Mutating a nanobody against LpqV

The target, LpqV from Mycobacteriaceae: MTTAVGAPAESTEDDYFQACMAARTWMEQRGDDLRVQIEPYLAMVQSTQSAGPATFGAPWSELSAGQQSAVIVAVEAAADRMCG

The starting nanobody (VHH): QVQLQESGGGLVQAGGSLRLSCAASGRTSDINIVGWFRQAPGKEREFVATIGSSTGKTYYTDSVKGRFTISRDNAKNTVYLQMNSLKPDDTAVYYCAAKVFLTDSSGDFSVRTYWGQGTQVTVSS

The site centres on a target helix carrying the acidic E10, E13 and D14 beside the aromatic Y16 and F17. It also takes in A70 and V73 on another helix, and the tail from M82 to G84. The nanobody meets it with its CDR loops and part of its framework. Numbering is sequential along each chain, not Kabat or IMGT.

All structures and binding effects here are inferred by computation, not observed. Each step is compared with the template, meaning the best design so far.

Step 1. The predicted change in binding for F101N is a large decrease. The binder's F101, in CDR3, lies against target T12, E13 and Y16, and with asparagine there the complex cannot be modelled reliably. A small polar amide is probably a poor substitute for the ring's broad nonpolar face.

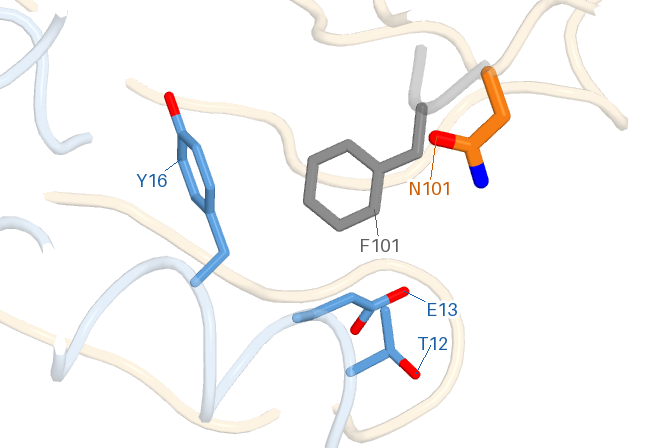
F101N overlaid on the template's pose near T12, E13 and Y16, with the old side chain gray, the new one orange and target residues blue. These views use one predicted model apiece and draw its polar contacts as dashes; the discussion ignores those that don't recur across predictions.

Step 2. If V111F were made, binding would probably be badly compromised. V111 in CDR3 rests against target Y16, and the variant has no dependable placement. Both side chains are hydrophobic, so the likely problem is fitting a ring into a space that suits valine.

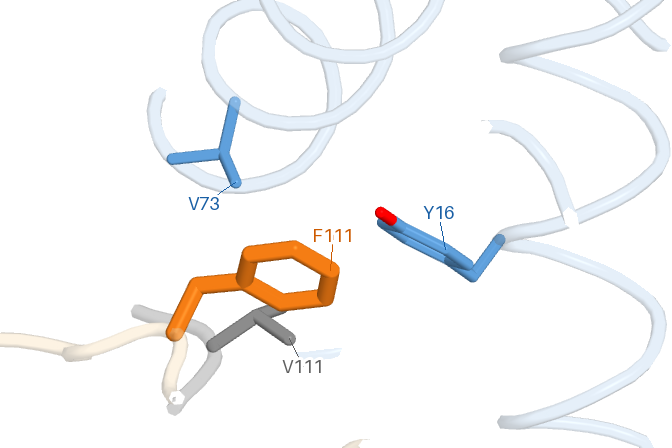
V111F overlaid on the template's pose, with target Y16 and V73.

Step 3. When introduced into this binder, F101D is predicted to impair binding severely. The ring that covers target T12, E13 and Y16 is gone, and the docking becomes uncertain. Aspartate would also put a negative charge near E13, though neutral asparagine fails too, so losing the ring may be enough.

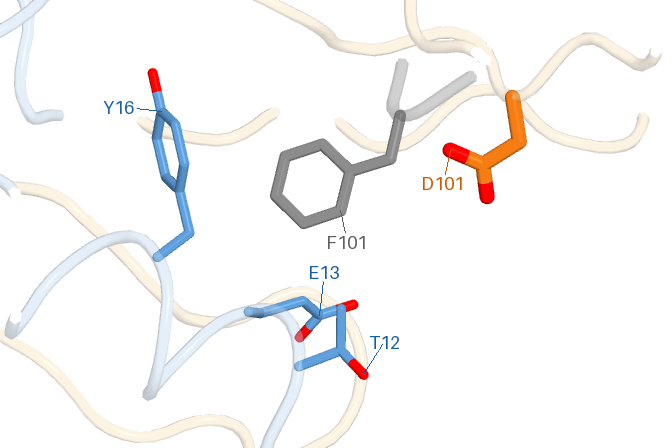
F101D overlaid on the template's pose, with target T12, E13 and Y16.

Step 4. For Y59V, the computed effect is a large drop in binding. Y59 in CDR2 hydrogen-bonds to target D14 and leans against F17, while the valine variant gives no trustworthy complex. Valine has neither the hydroxyl nor the reach, and this step cannot say which matters more.

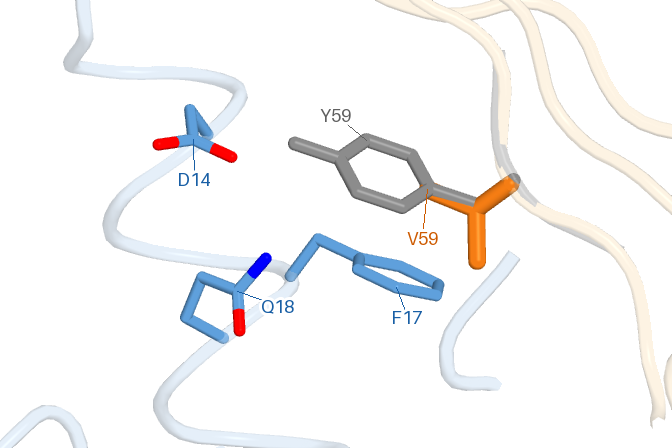
Y59V overlaid on the template's pose, with target D14, F17 and Q18.

Step 5. With G52D, binding would be expected to suffer greatly. G52 in CDR2 only grazes target E13, and the aspartate variant cannot be placed with confidence. A carboxylate next to the target's E13 and D14 plausibly repels them.

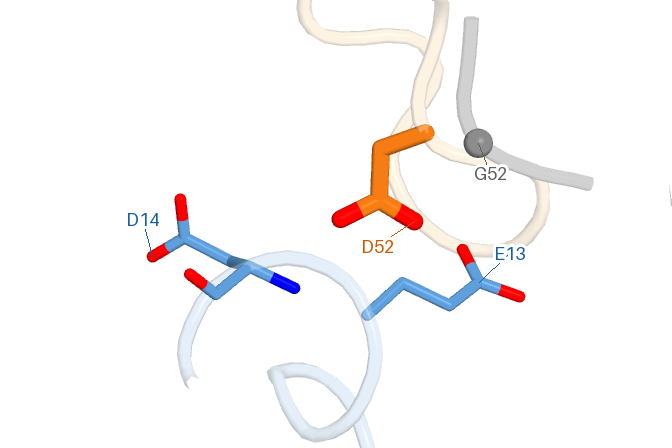
G52D overlaid on the template's pose, with target E13 and D14.

Step 6. Introducing T103P sharply impairs predicted binding. T103 in CDR3 makes only glancing contact with target A4, which hardly explains why the proline variant has no reliable binding mode. Proline restricts the backbone and removes an amide hydrogen, so it may distort the loop that carries F101.

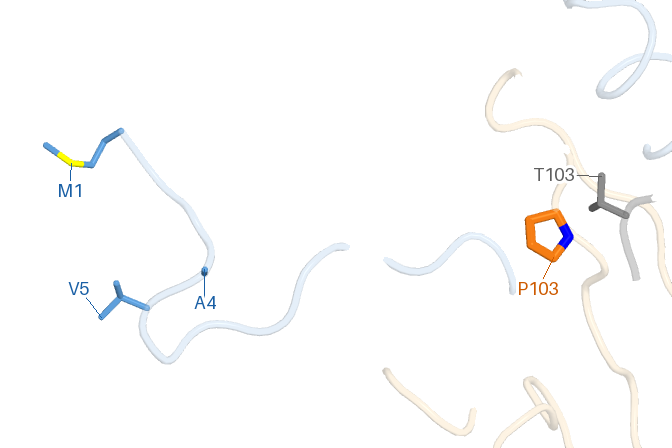
Close-up of T103P with target M1, A4 and V5.

Step 7. The predicted change in binding for S53R is an increase. This CDR2 position hydrogen-bonds to target E13 through its backbone both before and after, so the contacts do not explain the gain. A positive charge could suit the acidic helix, but no salt bridge from R53 appears. S53R joins the template.

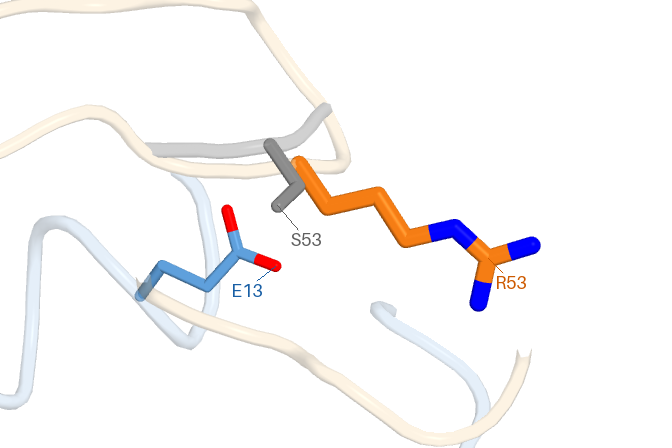
Close-up of S53R with target E13.

Step 8. If G107L were made, binding would probably be much weaker. G107 in CDR3 just brushes target G66 and S69, and leucine leaves the binder without a well-defined position. Glycine allows backbone angles that other residues resist, and the loop may depend on that.

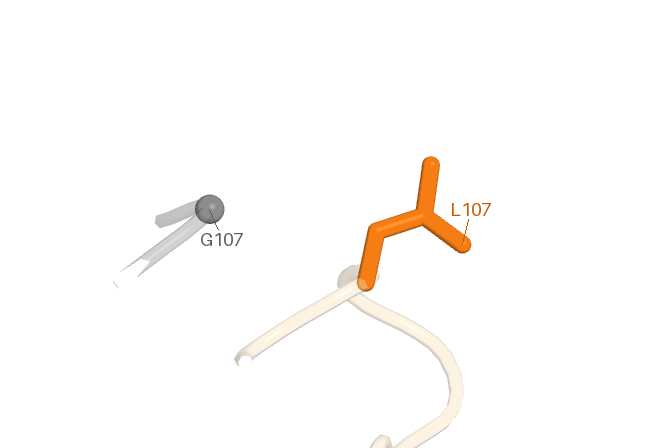
G107L overlaid on the template's pose, with no target residue near enough to draw.

Step 9. In this binder, K99N is predicted to impair binding heavily. K99 in CDR3 hydrogen-bonds to target Y16 and to the backbone of M82 and G84, and also lies against G84. The asparagine variant yields no convincing complex. Lysine's long, positively charged arm suits backbone oxygens, and asparagine is probably too short to link the helix and tail in the same way.

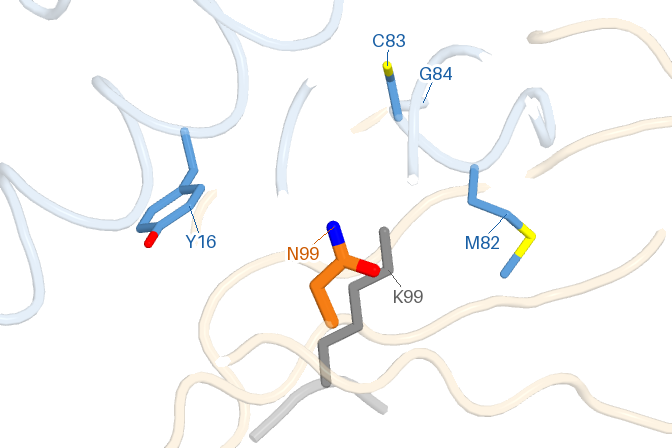
Close-up of K99N with target Y16, M82, C83 and G84.

Step 10. For D104G, the modelled effect is a decrease in binding. Neither residue at this CDR3 position keeps a steady contact with the target, so any cause is likely indirect. Glycine may leave the loop too flexible.

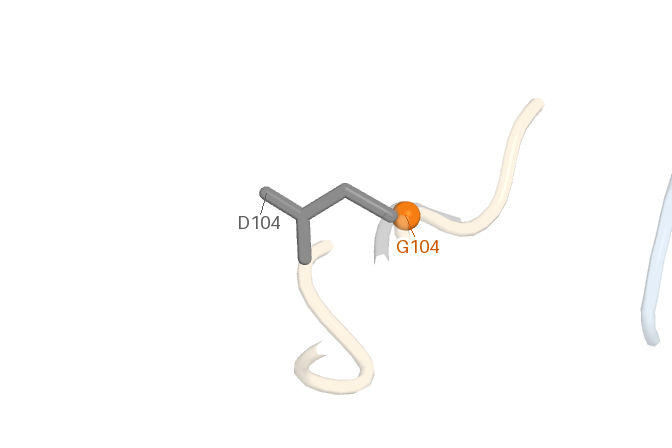
Close-up of D104G, with no target residue near enough to draw.

Step 11. With G107F, binding would probably be badly compromised. In place of glycine's faint contact with target G66 and S69, there is again no dependable docking. An aliphatic and an aromatic side chain both fail here, suggesting that this part of CDR3 needs glycine's flexibility or small size.

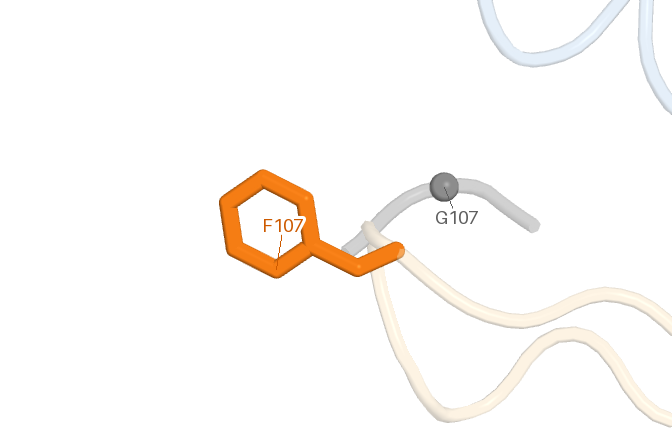
G107F overlaid on the template's pose, with no target residue near enough to draw.

Step 12. When introduced, G52L improves predicted binding. Where glycine scarcely reaches target E13, leucine nestles against both E13 and D14. The binder's T55 also gains contact with target E10, and its T113 with target M82. Acidic side chains have nonpolar stems, and leucine can presumably cover them without the repulsion that aspartate would bring. G52L is carried forward with S53R.

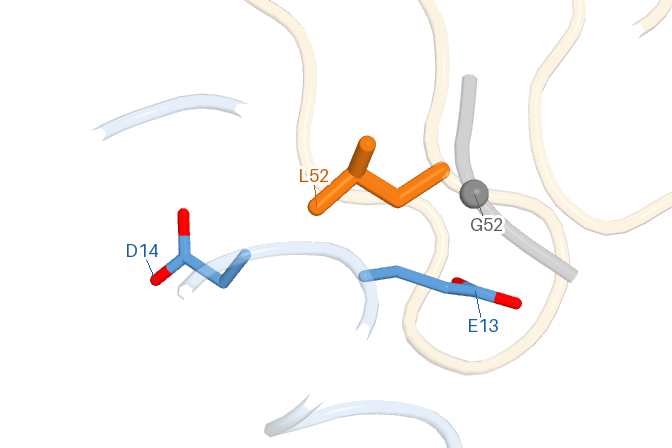
Close-up of G52L with target E13 and D14.

Step 13. The predicted change in binding for F101R is a large decrease. With arginine replacing the ring against target T12, E13 and Y16, the model settles on no reliable arrangement. A charge complementary to E13 apparently cannot make up for the lost hydrophobic surface.

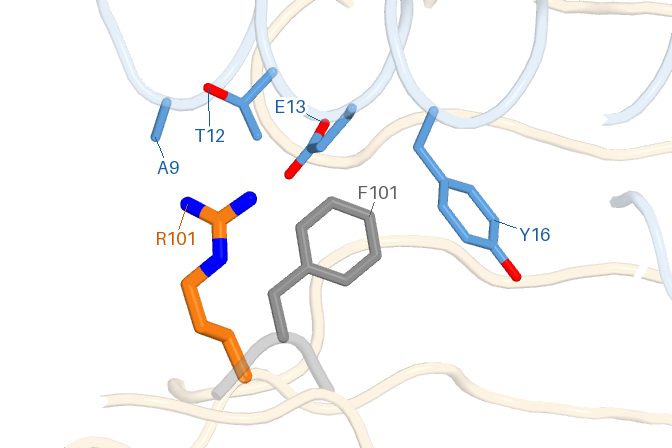
F101R overlaid on the template's pose, with target A9, T12, E13 and Y16.

Step 14. If F101I were made, binding would probably be weakened. Isoleucine keeps the contacts with target T12 and E13 but loses Y16. The penalty is milder than for the polar replacements, which suggests that hydrophobicity does part of the job and the ring's reach to Y16 adds to it.

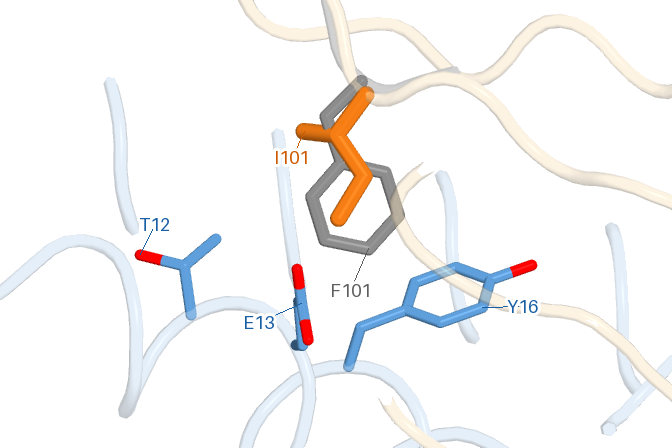
Close-up of F101I with target T12, E13 and Y16.

Step 15. Introducing F101Q is predicted to impair binding severely. Glutamine only skims target T12, E13 and Y16, where phenylalanine sits snugly. Its extra length over asparagine brings no rescue, again pointing to a need for a broad nonpolar side chain.

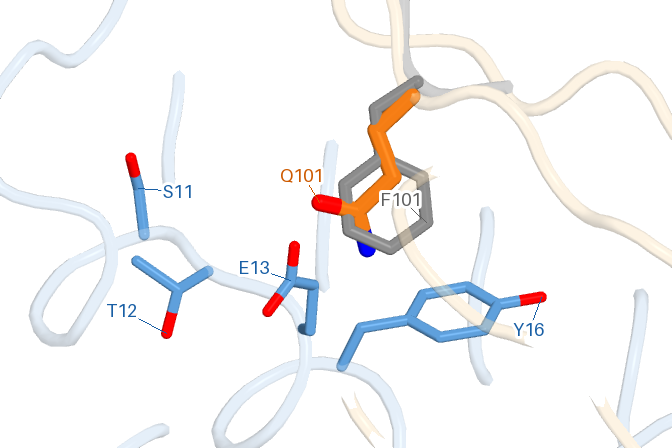
Close-up of F101Q with target S11, T12, E13 and Y16.

Step 16. For F109V, the computed effect is a large loss of binding. F109 in CDR3 bridges target Y16, A70 and V73. Valine keeps A70 and makes a backbone hydrogen bond to S69, but loses Y16 and V73. It seems too small to span this hydrophobic patch between the helices.

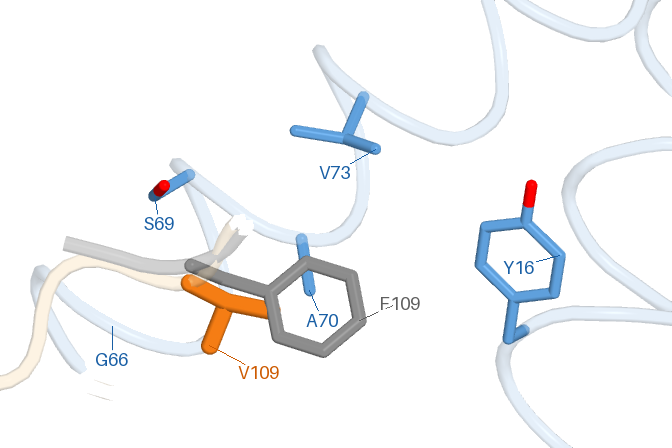
Close-up of F109V with target Y16, G66, S69, A70 and V73.

Step 17. With T50K, binding would be expected to fall steeply. Lysine at this CDR2 position touches target F17 and G84, as threonine does, but its surroundings shift. The binder's I33 loses target Y16, its F47 loses F17, and its K57 loses a salt bridge to D14. New contacts from K99 to target G84 and from F109 to target S69 do not compensate. A long, charged side chain probably crowds this spot and unseats its neighbours.

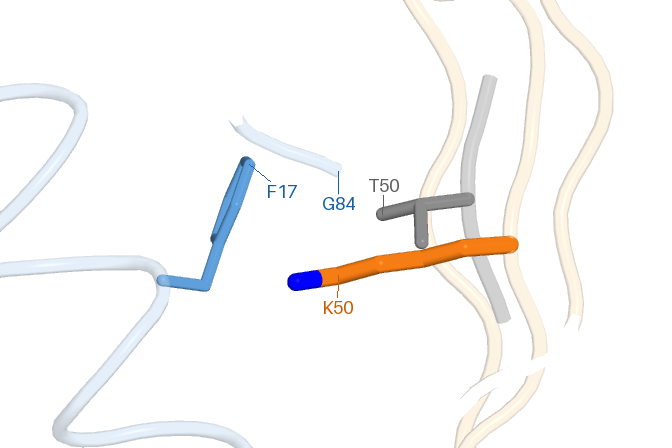
Close-up of T50K with target F17 and G84.

Step 18. When introduced into this binder, I33S improves predicted binding. I33 in CDR1 presses against target E13 and Y16, whereas serine makes only a light touch on G84. Meanwhile, the binder's T50 gains a hydrogen bond to the backbone of G84. The smaller residue may give the target's tail room to settle, which would outweigh the lost packing. I33S is added to the template.

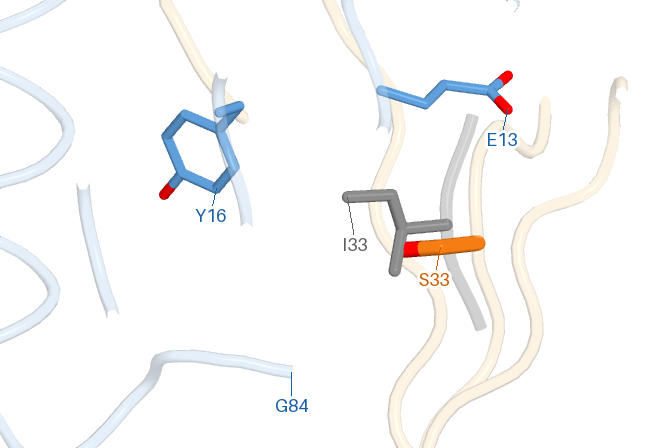
Close-up of I33S with target E13, Y16 and G84.

Step 19. The predicted change in binding for R53Y is essentially none. Tyrosine keeps the same backbone hydrogen bond to target E13 as arginine. A neutral residue doing about as well argues against charge as the sole reason for the gain in step 7. The template keeps R53.

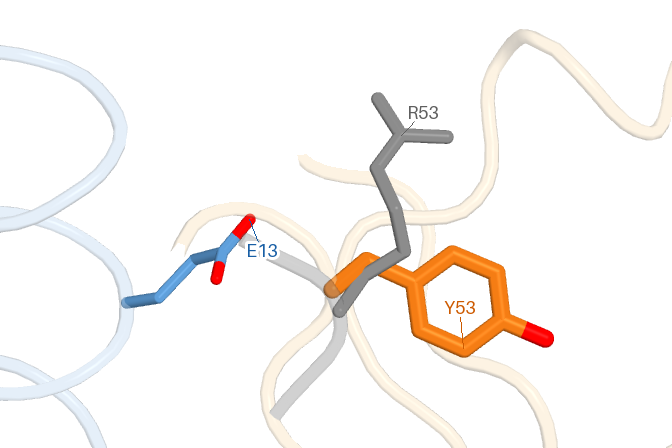
Close-up of R53Y with target E13.

The best design combines I33S, G52L and S53R. It is predicted to bind far better than the starting nanobody, and its interface is modelled with confidence.

Its sequence: QVQLQESGGGLVQAGGSLRLSCAASGRTSDINSVGWFRQAPGKEREFVATILRSTGKTYYTDSVKGRFTISRDNAKNTVYLQMNSLKPDDTAVYYCAAKVFLTDSSGDFSVRTYWGQGTQVTVSS

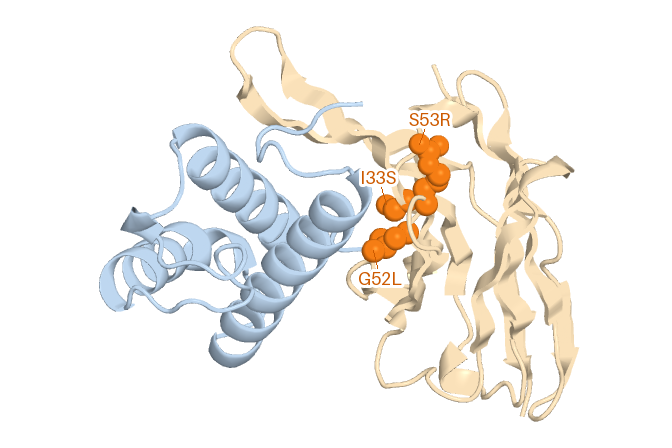
The whole final complex, with the target pale blue, the binder pale orange and the side chains that differ from the start as orange spheres.

For this target, the predictions favor large aromatic side chains around its Y16. The binder's F101 covers T12, E13 and Y16, and its F109 links Y16 to A70 and V73, with a compact valine alongside at 111. Target F17 is met by the binder's F47, T50 and Y59, the last also hydrogen-bonding to D14 and Q18.

At the target's tail, they favor a long hydrogen-bond donor, K99, for the backbone of M82 and G84, and small polar residues at binder positions 33 and 50. The binder's F37, T113 and W115 surround M82, though they are not varied here. Along the acidic stretch, leucine suits binder position 52, N32 and S54 hydrogen-bond to target E13, and position 53 accepts arginine or tyrosine.

The predictions argue against polar or charged residues at binder position 101, shorter side chains at 59, 99 and 109, an acid at 52, lysine at 50 and a ring at 111. They also favor keeping T103, D104 and G107, which touch the target little in these steps but may hold CDR3 in shape.